# Side-chain replacements in a minibinder against ribosomal RNA small subunit methyltransferase G

The target was ribosomal RNA small subunit methyltransferase G from Bacteroidota.

Target sequence: MELIKKYFPNLDSYTEDKLSQLGDLYTEWNAKINVISRKDMDHFYERHVLHSLSIASFIQFEKGTQILDVGCGGGFPSIPLAIMYPDCQFHSIDSIGKKIKVVKGVAEALGLKNLTAEQVRVENHPKQYDFIISRAVTAFPAFVSLCQNKILQKNNNAISNGIIYLKGGDFDEELKNFKKRASVTPLGTYFEEEFFETKKIIHLSM

Starting binder sequence: NPGLSERERKRARRKELRPIFRALIAQFEFVVSQPEVWSGDKSTALGRALDAAHDSLLVQIQEVSDEIEALAQ

Folding the sequences together gives this model.
């Protein structure tokens, strides 16, 4: 939790309290449904919470923004962002029901009113959103194909509606056909920790 | 091949994998362009075949993407 306050020093007490509860909640849930590796649990606030909150360093979402988390797993990046943006609406989807059970359990324990979760494949989810967020669930060109027709056309934020995607490592082949529509923001510009040296945010205008 | 460094062998393998990756992406784009995929209707042989192709292509795409990324290290 101290790592989060290093980069977000002005959190109100409500937001800080909810973010502080995540460690114990995910330790408890991960004992029942293994959604986070043991190595990542040892670095939970760095590898999952701060990594998810990099999107809050990238963009300040306007009130009423509607956001879909595709392949949310145990609730990343959507749960930390839903805590940070109580005036935005988050919907978290994954095809694996056990992962959605964890998301619902954590959201309920926190009393989150702005996050819903559903076991569904994105192809079978016909709703549209201002942004789709994801933490690298499939190769980017395939992911973009799955997200077409799911982006609201009216832009109300500082950046165009589209995809905000968390990725690490070599990404050149995956971005080749998107370079004119995409921006790449290295997370090393926000965070000092070595874990983030290869991490980046991809924003694709849709 | 004797005389190729590990770096040269990795580069050659990545060059081989790139057109495979692009072909898999093109096939996946064709599959998801079909109305039967978006309906989720698996009551027909065509719907089931497209669903199976969708799942198989995602696995193959991920495997090739992971190999390309590993070889770039």
């Amino acid at each position: 939790m101290e790592l989060i306050k290093k980069y977000f020093p002005n959190l109100d007490s409500y937001t800080e309290d909810k973010l502080s509860q995540l460690g114990d909640l995910y330790t408890e849930w991960n004992a029942k449904i293994n959604v986070i590796s043991r190595k990542d649990m040892d670095h939970f606030y760095e590898r999952h919470v701060l990594h998810s909150l990099s999107i809050a360093s990238f963009i300040q979402f306007e009130k009423g923004t509607q956001i879909l988390d595709v392949g949310c797993g145990g609730g990343f990046p959507s749960i930390p962002l839903a805590i940070m943006y109580p005036d935005c609406q988050f919907h978290s989807i994954d095809s694996i029901g056990k992962k959605i059970k964890v998301v619902k359990g954590v959201a309920e324990a926190l009393g989150l009113k702005n996050l819903t979760a559903e076991q569904v494949r994105v192809e079978n989810h016909p709703k549209q959103y201002d942004f789709i967020i994801s933490r690298a669930v499939t190769a980017f060109p395939a992911f973009v194909s799955l997200c077409q027709n799911k982006i609201l056309q009216k832009n109300n934020n500082a950046i165009s509606n589209g995809i905000i995607y968390l990725k690490g490592g070599d990404f050149d082949e995956e971005l080749k056909n998107f370079k004119k529509r995409a921006s790449v923001t290295p997370l090393g510009t926000y965070f000092e920790e070595e874990f983030f040296e290869t991490k980046k945010i991809i924003h694709l205008s849709m | 091949n004797p005389g190729l460094s590990e770096r040269e062998r990795k580069r050659a393998r990545r060059k081989e994998l790139r057109p495979i990756f692009r072909a898999l992406i093109a096939q996946f784009e064709f599959v998801v362009s079909q109305p039967e995929v978006w309906s989720g209707d698996k009551s027909t042989a065509l719907g089931r075949a497209l669903d199976a192709a969708h799942d198989s292509l995602l696995v193959q795409i991920q495997e090739v993407s992971d190999e390309i990324e590993a070889l770039a290290q």

All structures and binding effects were predicted by computation, and none was measured experimentally.

## 1. F28L and A72L

Binder Phe28, in helix 1, rested against target Ala142, Ser145 and Leu146, while Ala72, in helix 3, touched target Asp170. For F28L with A72L, predicted binding was lower, and the starting design remained the parent. No reliable binding mode emerged. Leucine may have covered less of the target helix than the aromatic ring had, although either replacement could have been responsible.

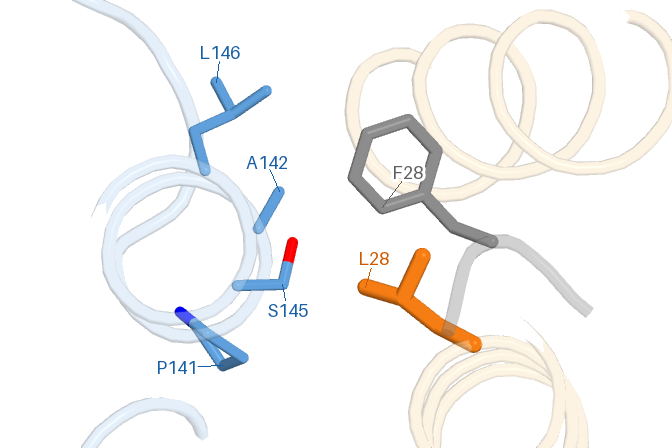
F28L beside target Pro141, Ala142, Ser145 and Leu146, with the old side chain gray, the new one orange and target residues blue. In every panel, a dashed line is a polar contact in that particular model; the description keeps to bonds found in a majority of the models.

## 2. R18N and E69Q

Binder Arg18, in helix 1, formed a salt bridge with target Glu173. Glu69, in helix 3, paired with target Lys167 but also lay near the acidic Glu174. As a result of R18N and E69Q, predicted affinity increased, and this variant became the parent.

Asn18 still touched Glu173. Gln69 lay against target Asp170 and hydrogen-bonded to its backbone, and binder Gln62 gained a bond to the backbone of target Val137. Both replaced residues lost their salt bridges, so removing a negative charge from an acidic neighborhood may have mattered more than those pairings.

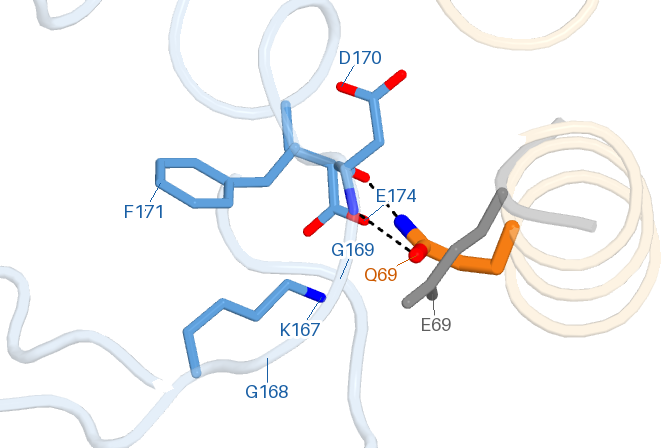
E69Q with target Lys167, Asp170, Phe171 and Glu174.

## 3. F28R and Q62I

Binder Phe28 covered target Ala142 and Leu146, and Gln62, in helix 3, hydrogen-bonded to the backbone of target Val137. Versus the parent, the F28R and Q62I variant was predicted to bind far worse and was discarded. Its position on the target was uncertain. Arginine probably suited the nonpolar patch poorly, and an isoleucine side chain could not supply the hydrogen bond.

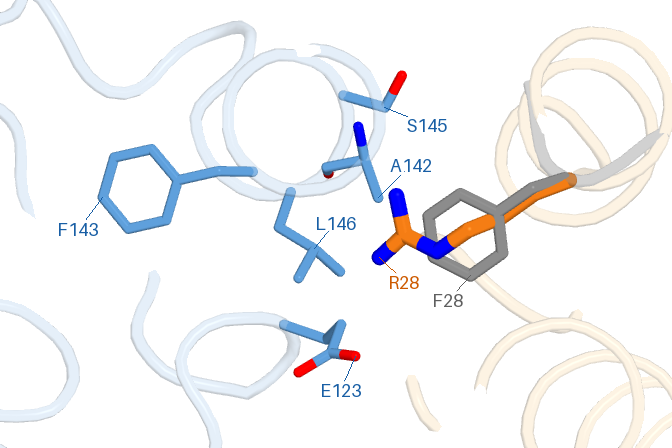
F28R, overlaid on the parent's pose, with target Ala142, Ser145 and Leu146.

## 4. I25A and F28H

Binder Ile25 touched target Pro141 and Ala142, one helical turn from the contact of Phe28 with Ala142 and Leu146. When I25A and F28H were applied, modelled binding went down sharply, and the parent was kept. The variant could not be placed with confidence. A shorter side chain and a more polar ring together probably eroded the hydrophobic face of helix 1.

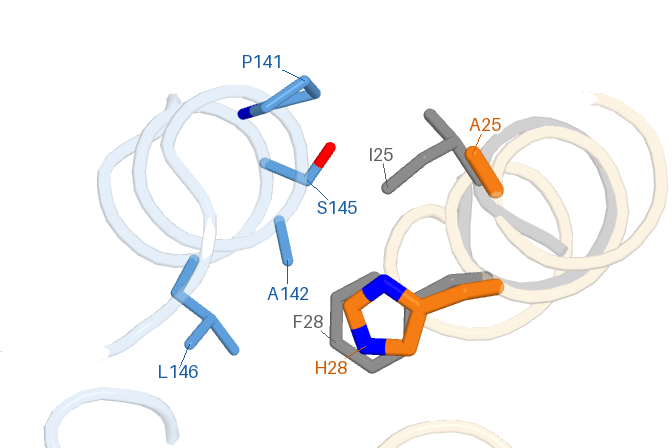
I25A and F28H, overlaid on the parent's pose, with target Pro141, Ala142, Ser145 and Leu146.

## 5. N18R and H54F

Binder Asn18 touched target Glu173. His54, in helix 3, lay against target Glu123 and hydrogen-bonded to it and to Arg121. For N18R with H54F, predicted binding was steady, and the parent stayed in place.

Arg18 met Glu173 without recovering the salt bridge. Phe54 gave up the hydrogen bonds but kept contact with Glu123 and reached target Leu146, suggesting that nonpolar contact could stand in for polar bonding here.

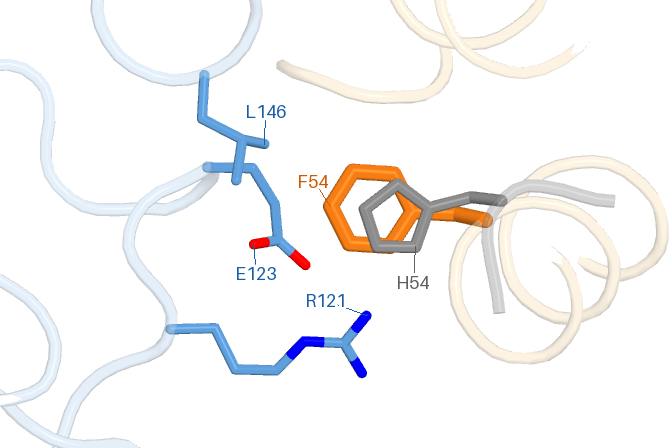
H54F with target Arg121, Glu123 and Leu146.

## 6. K42E, D51R and H54L

All three binder residues lay near target Arg121: Lys42, in a loop, shared its positive charge, Asp51, in helix 3, formed a salt bridge with it, and His54 hydrogen-bonded to it and to Glu123. As a result of K42E, D51R and H54L, computed affinity increased greatly, and all three were carried forward.

Glu42 made no persistent target contact, Leu54 rested against Glu123, and Arg51 hydrogen-bonded to target Asn124 despite lying near Arg121. Farther away, binder Phe21, Ser65 and Ile68 gathered around target Phe171, while the contacts of Gln62 with target Val137, Ser65 with Glu174 and Ala72 with Asp170 disappeared. Burial of Phe171 and relief of the Lys42 repulsion may both have helped, but no single replacement could be credited.

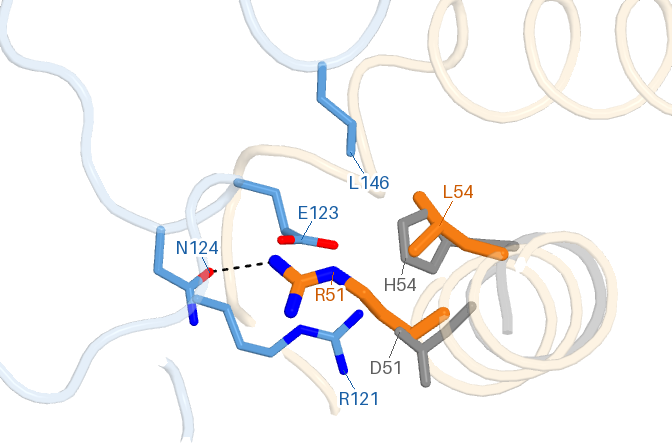
D51R and H54L with target Arg121, Glu123, Asn124 and Leu146.

## 7. W38R and A72L

Binder Trp38, in helix 2, lay across target Glu123, Leu146 and Lys150, whereas Ala72 no longer had a regular partner. Versus the parent, the W38R and A72L variant was predicted to bind better, and it became the new parent.

Arg38 made a backbone hydrogen bond with target Asn124, lay along Gln148 and bonded to the Gln148 backbone, although it approached the positive Lys150. Leu72 joined the cluster around target Phe171. Binder Val32 also gained contact with Leu146, Val37 a backbone bond with Asn124, and Arg51 contact with Arg121. Added polar anchoring and fuller coverage of Phe171 were both plausible causes. A72L had also appeared in step 1, which cast more suspicion on F28L there, although the parent had since changed.

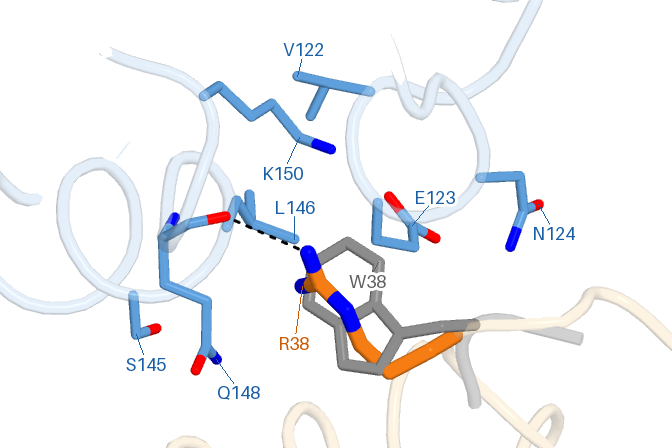
W38R with target Glu123, Asn124, Leu146, Gln148 and Lys150.

## 8. K10R, F30Y and V37I

Binder Lys10 and Phe30, in helix 1, had no lasting target contacts, and Val37, in helix 2, bonded to target Asn124 through its backbone. When K10R, F30Y and V37I were applied, predicted binding stayed flat, and none was adopted.

Arg10 and Tyr30 remained off the interface. Ile37 kept the backbone bond and touched target Glu123, but the hydrogen bonds from binder Arg38 to target Gln148 and from Arg51 to Asn124 were lost. Gain and loss may have cancelled.

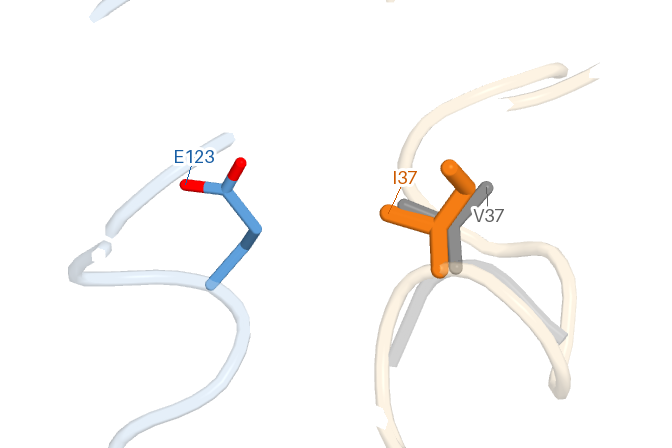
V37I beside target Glu123.

## 9. V37I and S56A

Binder Val37 held its backbone bond to target Asn124, and Ser56, in helix 3, made no consistent target contact. For V37I with S56A, modelled binding was about level, leaving the parent unchanged.

Ala56 stayed clear of the target. Ile37 again reached Glu123, and the same hydrogen bonds were lost as in step 8, while Arg38 no longer approached target Lys150. The repetition suggested that the larger side chain at 37 shifted its neighbors without net benefit.

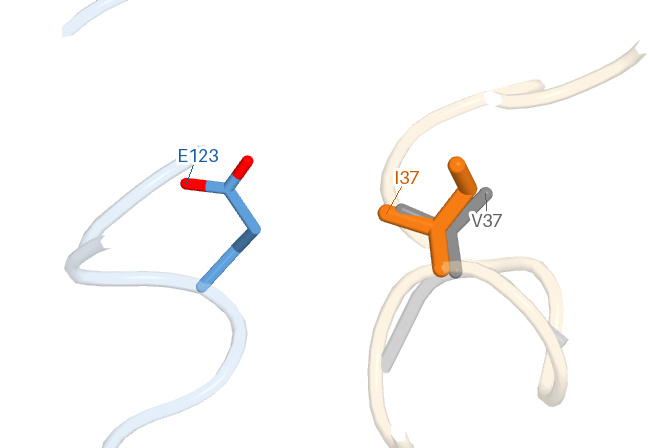
V37I and the neighboring target Glu123.

## 10. I25V and R51F

Binder Ile25 touched target Pro141 and Ala142. Arg51 lay against target Arg121, formed a salt bridge with Glu123 and hydrogen-bonded to Asn124. As a result of I25V and R51F, predicted affinity decreased steeply, and the variant was dropped.

Val25 reached only Pro141, and Phe51 touched Arg121 and Glu123 without polar bonds. Binder Glu42 gained a hydrogen bond to Asn124, but Val37 lost its own, Arg38 lost its bond to target Gln148, and Val32 left target Leu146. Both the polar network and the hydrophobic face appeared to have loosened.

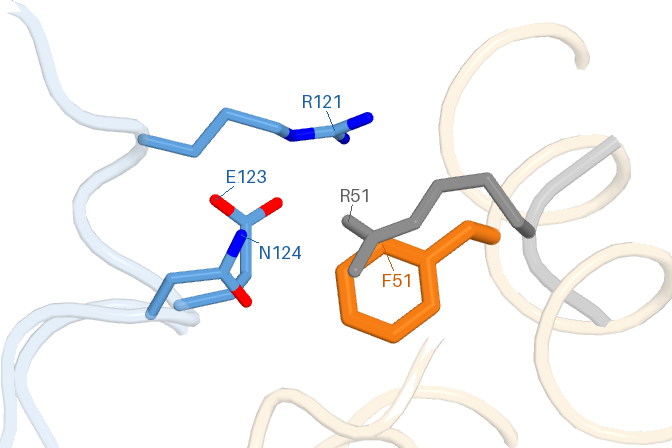
R51F with target Arg121, Glu123 and Asn124.

## 11. E29Y, V32H and I68F

In helix 1, binder Glu29 grazed target Pro141 and Ser145, and Val32 sat against Ser145 and Leu146. Ile68, in helix 3, touched target Phe171. Versus the parent, the variant with E29Y, V32H and I68F was expected to bind much worse and was not kept. No dependable complex was obtained. Each replacement introduced a bulky ring, so crowding was a possible cause.

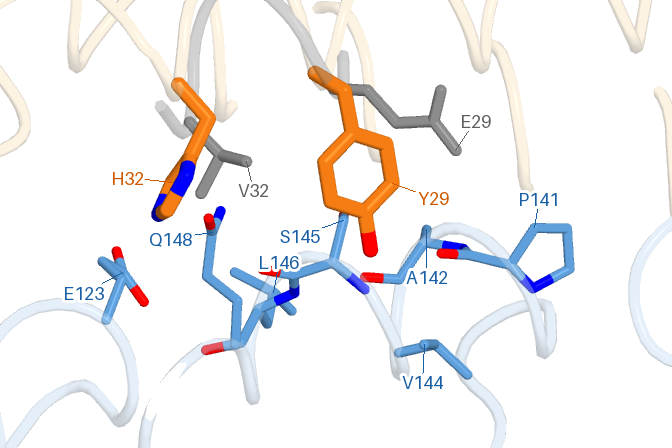
E29Y and V32H, overlaid on the parent's pose, with target Pro141, Ser145, Leu146 and Gln148.

## 12. F28I, E29L and I68Q

Binder Phe28 covered target Ala142 and Leu146, Glu29 brushed Pro141 and Ser145, and Ile68 met Phe171. When F28I, E29L and I68Q were applied, computed binding fell far, and the parent was retained. The binding mode was unresolved. Losing the ring at 28 and placing an amide beside Phe171 may have weakened both hydrophobic patches at once.

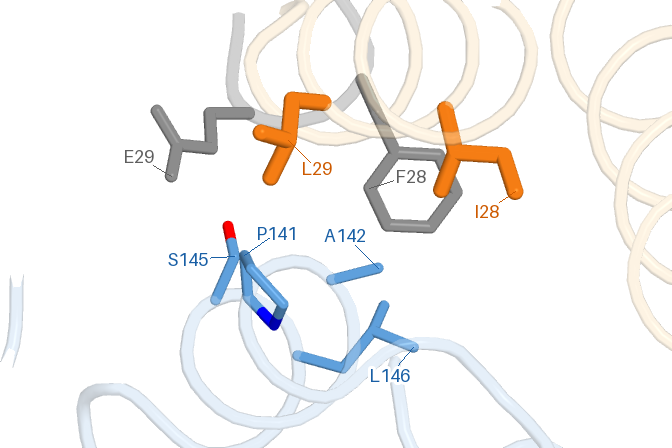
F28I and E29L with target Pro141, Ala142, Ser145 and Leu146.

## 13. F28M, R38L and L58K

Binder Phe28 rested against target Ala142 and Leu146, Arg38 bonded to Asn124 and Gln148, and Leu58, in helix 3, only skimmed Thr138. For F28M, R38L and L58K, predicted binding was much lower, and the variant was set aside. It had no well-defined placement. Flexible methionine may have been a poor substitute for a flat ring, leucine offered no side-chain hydrogen bond, and lysine put a charge at a formerly nonpolar position.

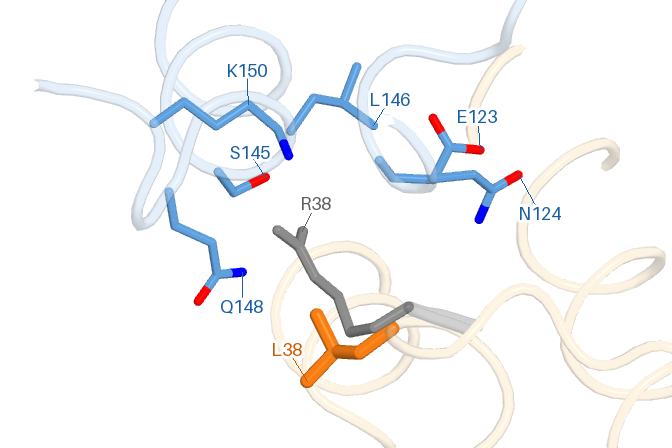
R38L, overlaid on the parent's pose, with target Asn124, Gln148 and Lys150.

## 14. V32S, R38L and L54K

Binder Val32 touched target Ser145 and Leu146, Arg38 engaged Asn124 and Gln148, and Leu54 lay against Glu123. As a result of V32S, R38L and L54K, modelled affinity decreased markedly, so the parent stood. The prediction did not settle on a trustworthy complex. Lysine might have paired with Glu123, but it could also have been repelled by target Arg121, and serine offered Leu146 little nonpolar surface.

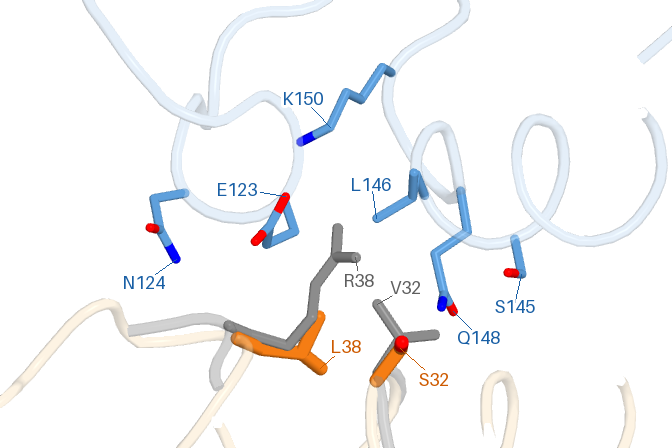
V32S and R38L, overlaid on the parent's pose, with target Asn124, Ser145, Leu146 and Gln148.

## 15. F21S, R38Q and Q69E

Binder Phe21, in helix 1, nestled among target Ala139, Pro141, Phe171, Glu173 and Glu174. Arg38 bonded to target Asn124 and Gln148, and Gln69 touched Phe171. Versus the parent, the variant with F21S, R38Q and Q69E was predicted to bind far worse and was rejected.

Ser21 lost hold of the target, Gln38 kept only the backbone bond to Asn124, and Glu69 merely brushed target Gly168, Gly169 and Asp170. Binder Ser65 moved from Phe171 to a hydrogen bond with Glu174, Leu72 gained contact with Asp170, and Arg22 lost its close fit against Glu173. Vacating the Phe21 site probably contributed, along with the charge restored at 69 and the lost Gln148 contact.

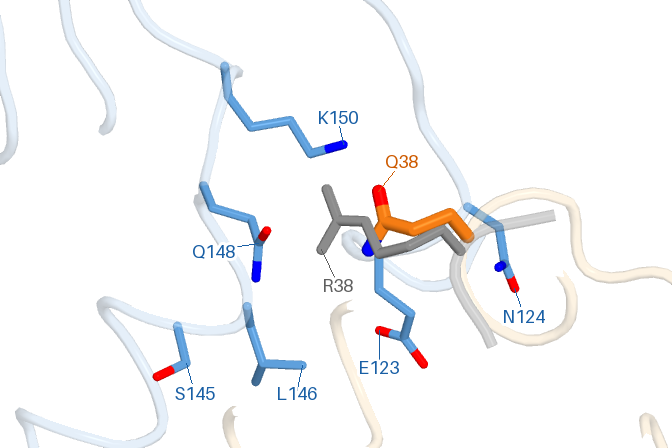
R38Q with target Asn124, Gln148 and Lys150.

## 16. N18R and F21L

Binder Asn18 touched target Glu173, beside the site that Phe21 filled between Ala139, Pro141, Phe171, Glu173 and Glu174. When N18R and F21L were applied, predicted binding went down sharply, and neither was kept. The variant's orientation could not be established. Because N18R had been tolerated in step 5, albeit in an earlier parent, the smaller, nonaromatic Leu21 was the likelier cause.

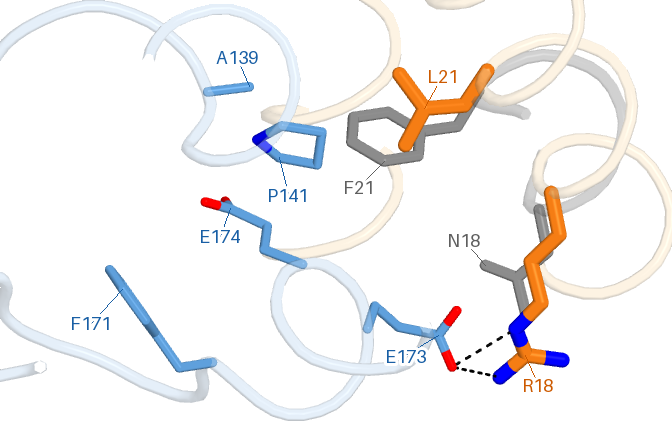
N18R and F21L with target Ala139, Pro141, Phe171, Glu173 and Glu174.

## 17. F21Y and R51N

Binder Phe21 occupied its site between target Pro141 and Phe171, and Arg51 engaged target Arg121, Glu123 and Asn124. For F21Y with R51N, computed binding was far lower, and the parent was retained.

Tyr21 touched only Pro141, and Asn51 had no stable partner. Binder Ser65 again traded Phe171 for a bond to target Glu174, and Arg38 lost its bond to Gln148, although Phe28 gained contact with Ser145. The site at 21 may have lacked room for a hydroxyl, and asparagine was probably too short to span the polar patch.

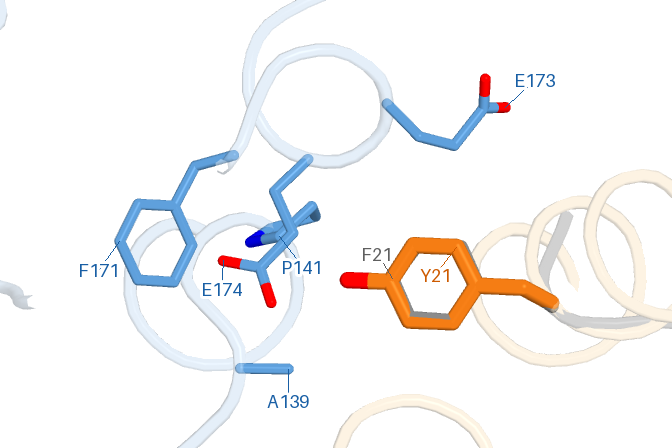
F21Y with target Ala139, Pro141, Phe171, Glu173 and Glu174.

## 18. E29D and I68L

Binder Glu29 lightly touched target Pro141 and Ser145, and Ile68 lay against Phe171. With E29D and I68L, predicted affinity held, and the parent was not replaced.

Asp29 hydrogen-bonded to Ser145, which binder Phe28 now also touched, and Leu68 preserved the Phe171 contact. Both replacements conserved the original chemistry, and a hydrogen bond at the rim may have added little in competition with water.

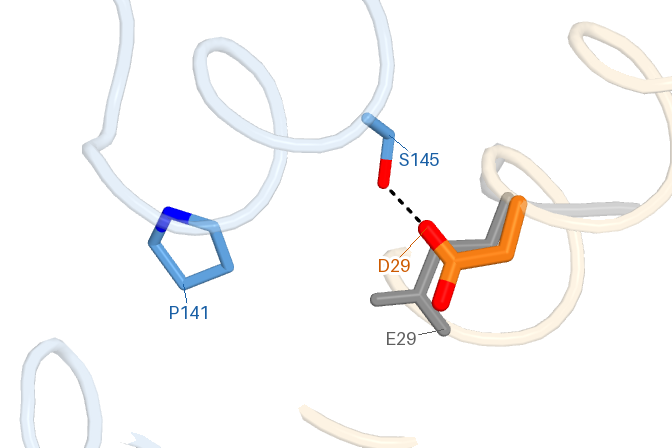
E29D with target Pro141 and Ser145.

## What the predictions favored

The best design came from step 7 and carried R18N, W38R, K42E, D51R, H54L, E69Q and A72L. It was predicted to bind far better than the starting design, with a confidently modelled interface.

Final binder sequence: NPGLSERERKRARRKELNPIFRALIAQFEFVVSQPEVRSGDESTALGRALRAALDSLLVQIQEVSDEIQALLQ

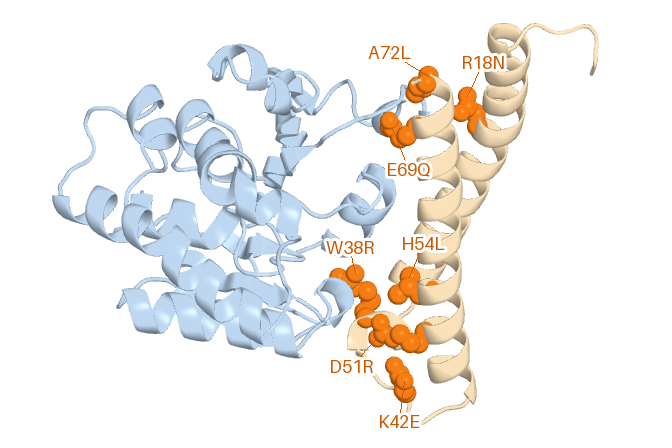
The final complex, with the target pale blue, the binder pale orange and side chains that differ from the start as orange spheres.

The predictions favored a hydrophobic face on binder helix 1, with Phe21 between target Pro141 and Phe171, and Ile25, Phe28 and Val32 along the target surface from Pro141 to Leu146. Every variant that replaced either phenylalanine fared worse, although each also carried other replacements. On helix 3, they favored enclosing target Phe171 with binder Ser65, isoleucine or leucine at 68, a neutral Gln69 and Leu72.

Around target Arg121, Glu123, Asn124 and Gln148, the preferred binder residues were long, hydrogen-bonding arginines at 38 and 51, with an uncharged residue such as leucine at 54 and glutamate in place of lysine at 42. Salt bridges from binder Arg22 to target Glu173 and from Asp55 to Arg121 persisted but were never varied, and binder Gln62 bonded to the backbone of target Val137 and Ala139.

Conservative replacements at binder positions 10, 29, 30, 37 and 56 were tolerated without predicted gain. The combinations to avoid were those that shrank the helix 1 anchors or made them polar, put rings at 32 and 68, removed the arginines at 38 or 51, or returned a negative charge to position 69 near the target's acidic residues.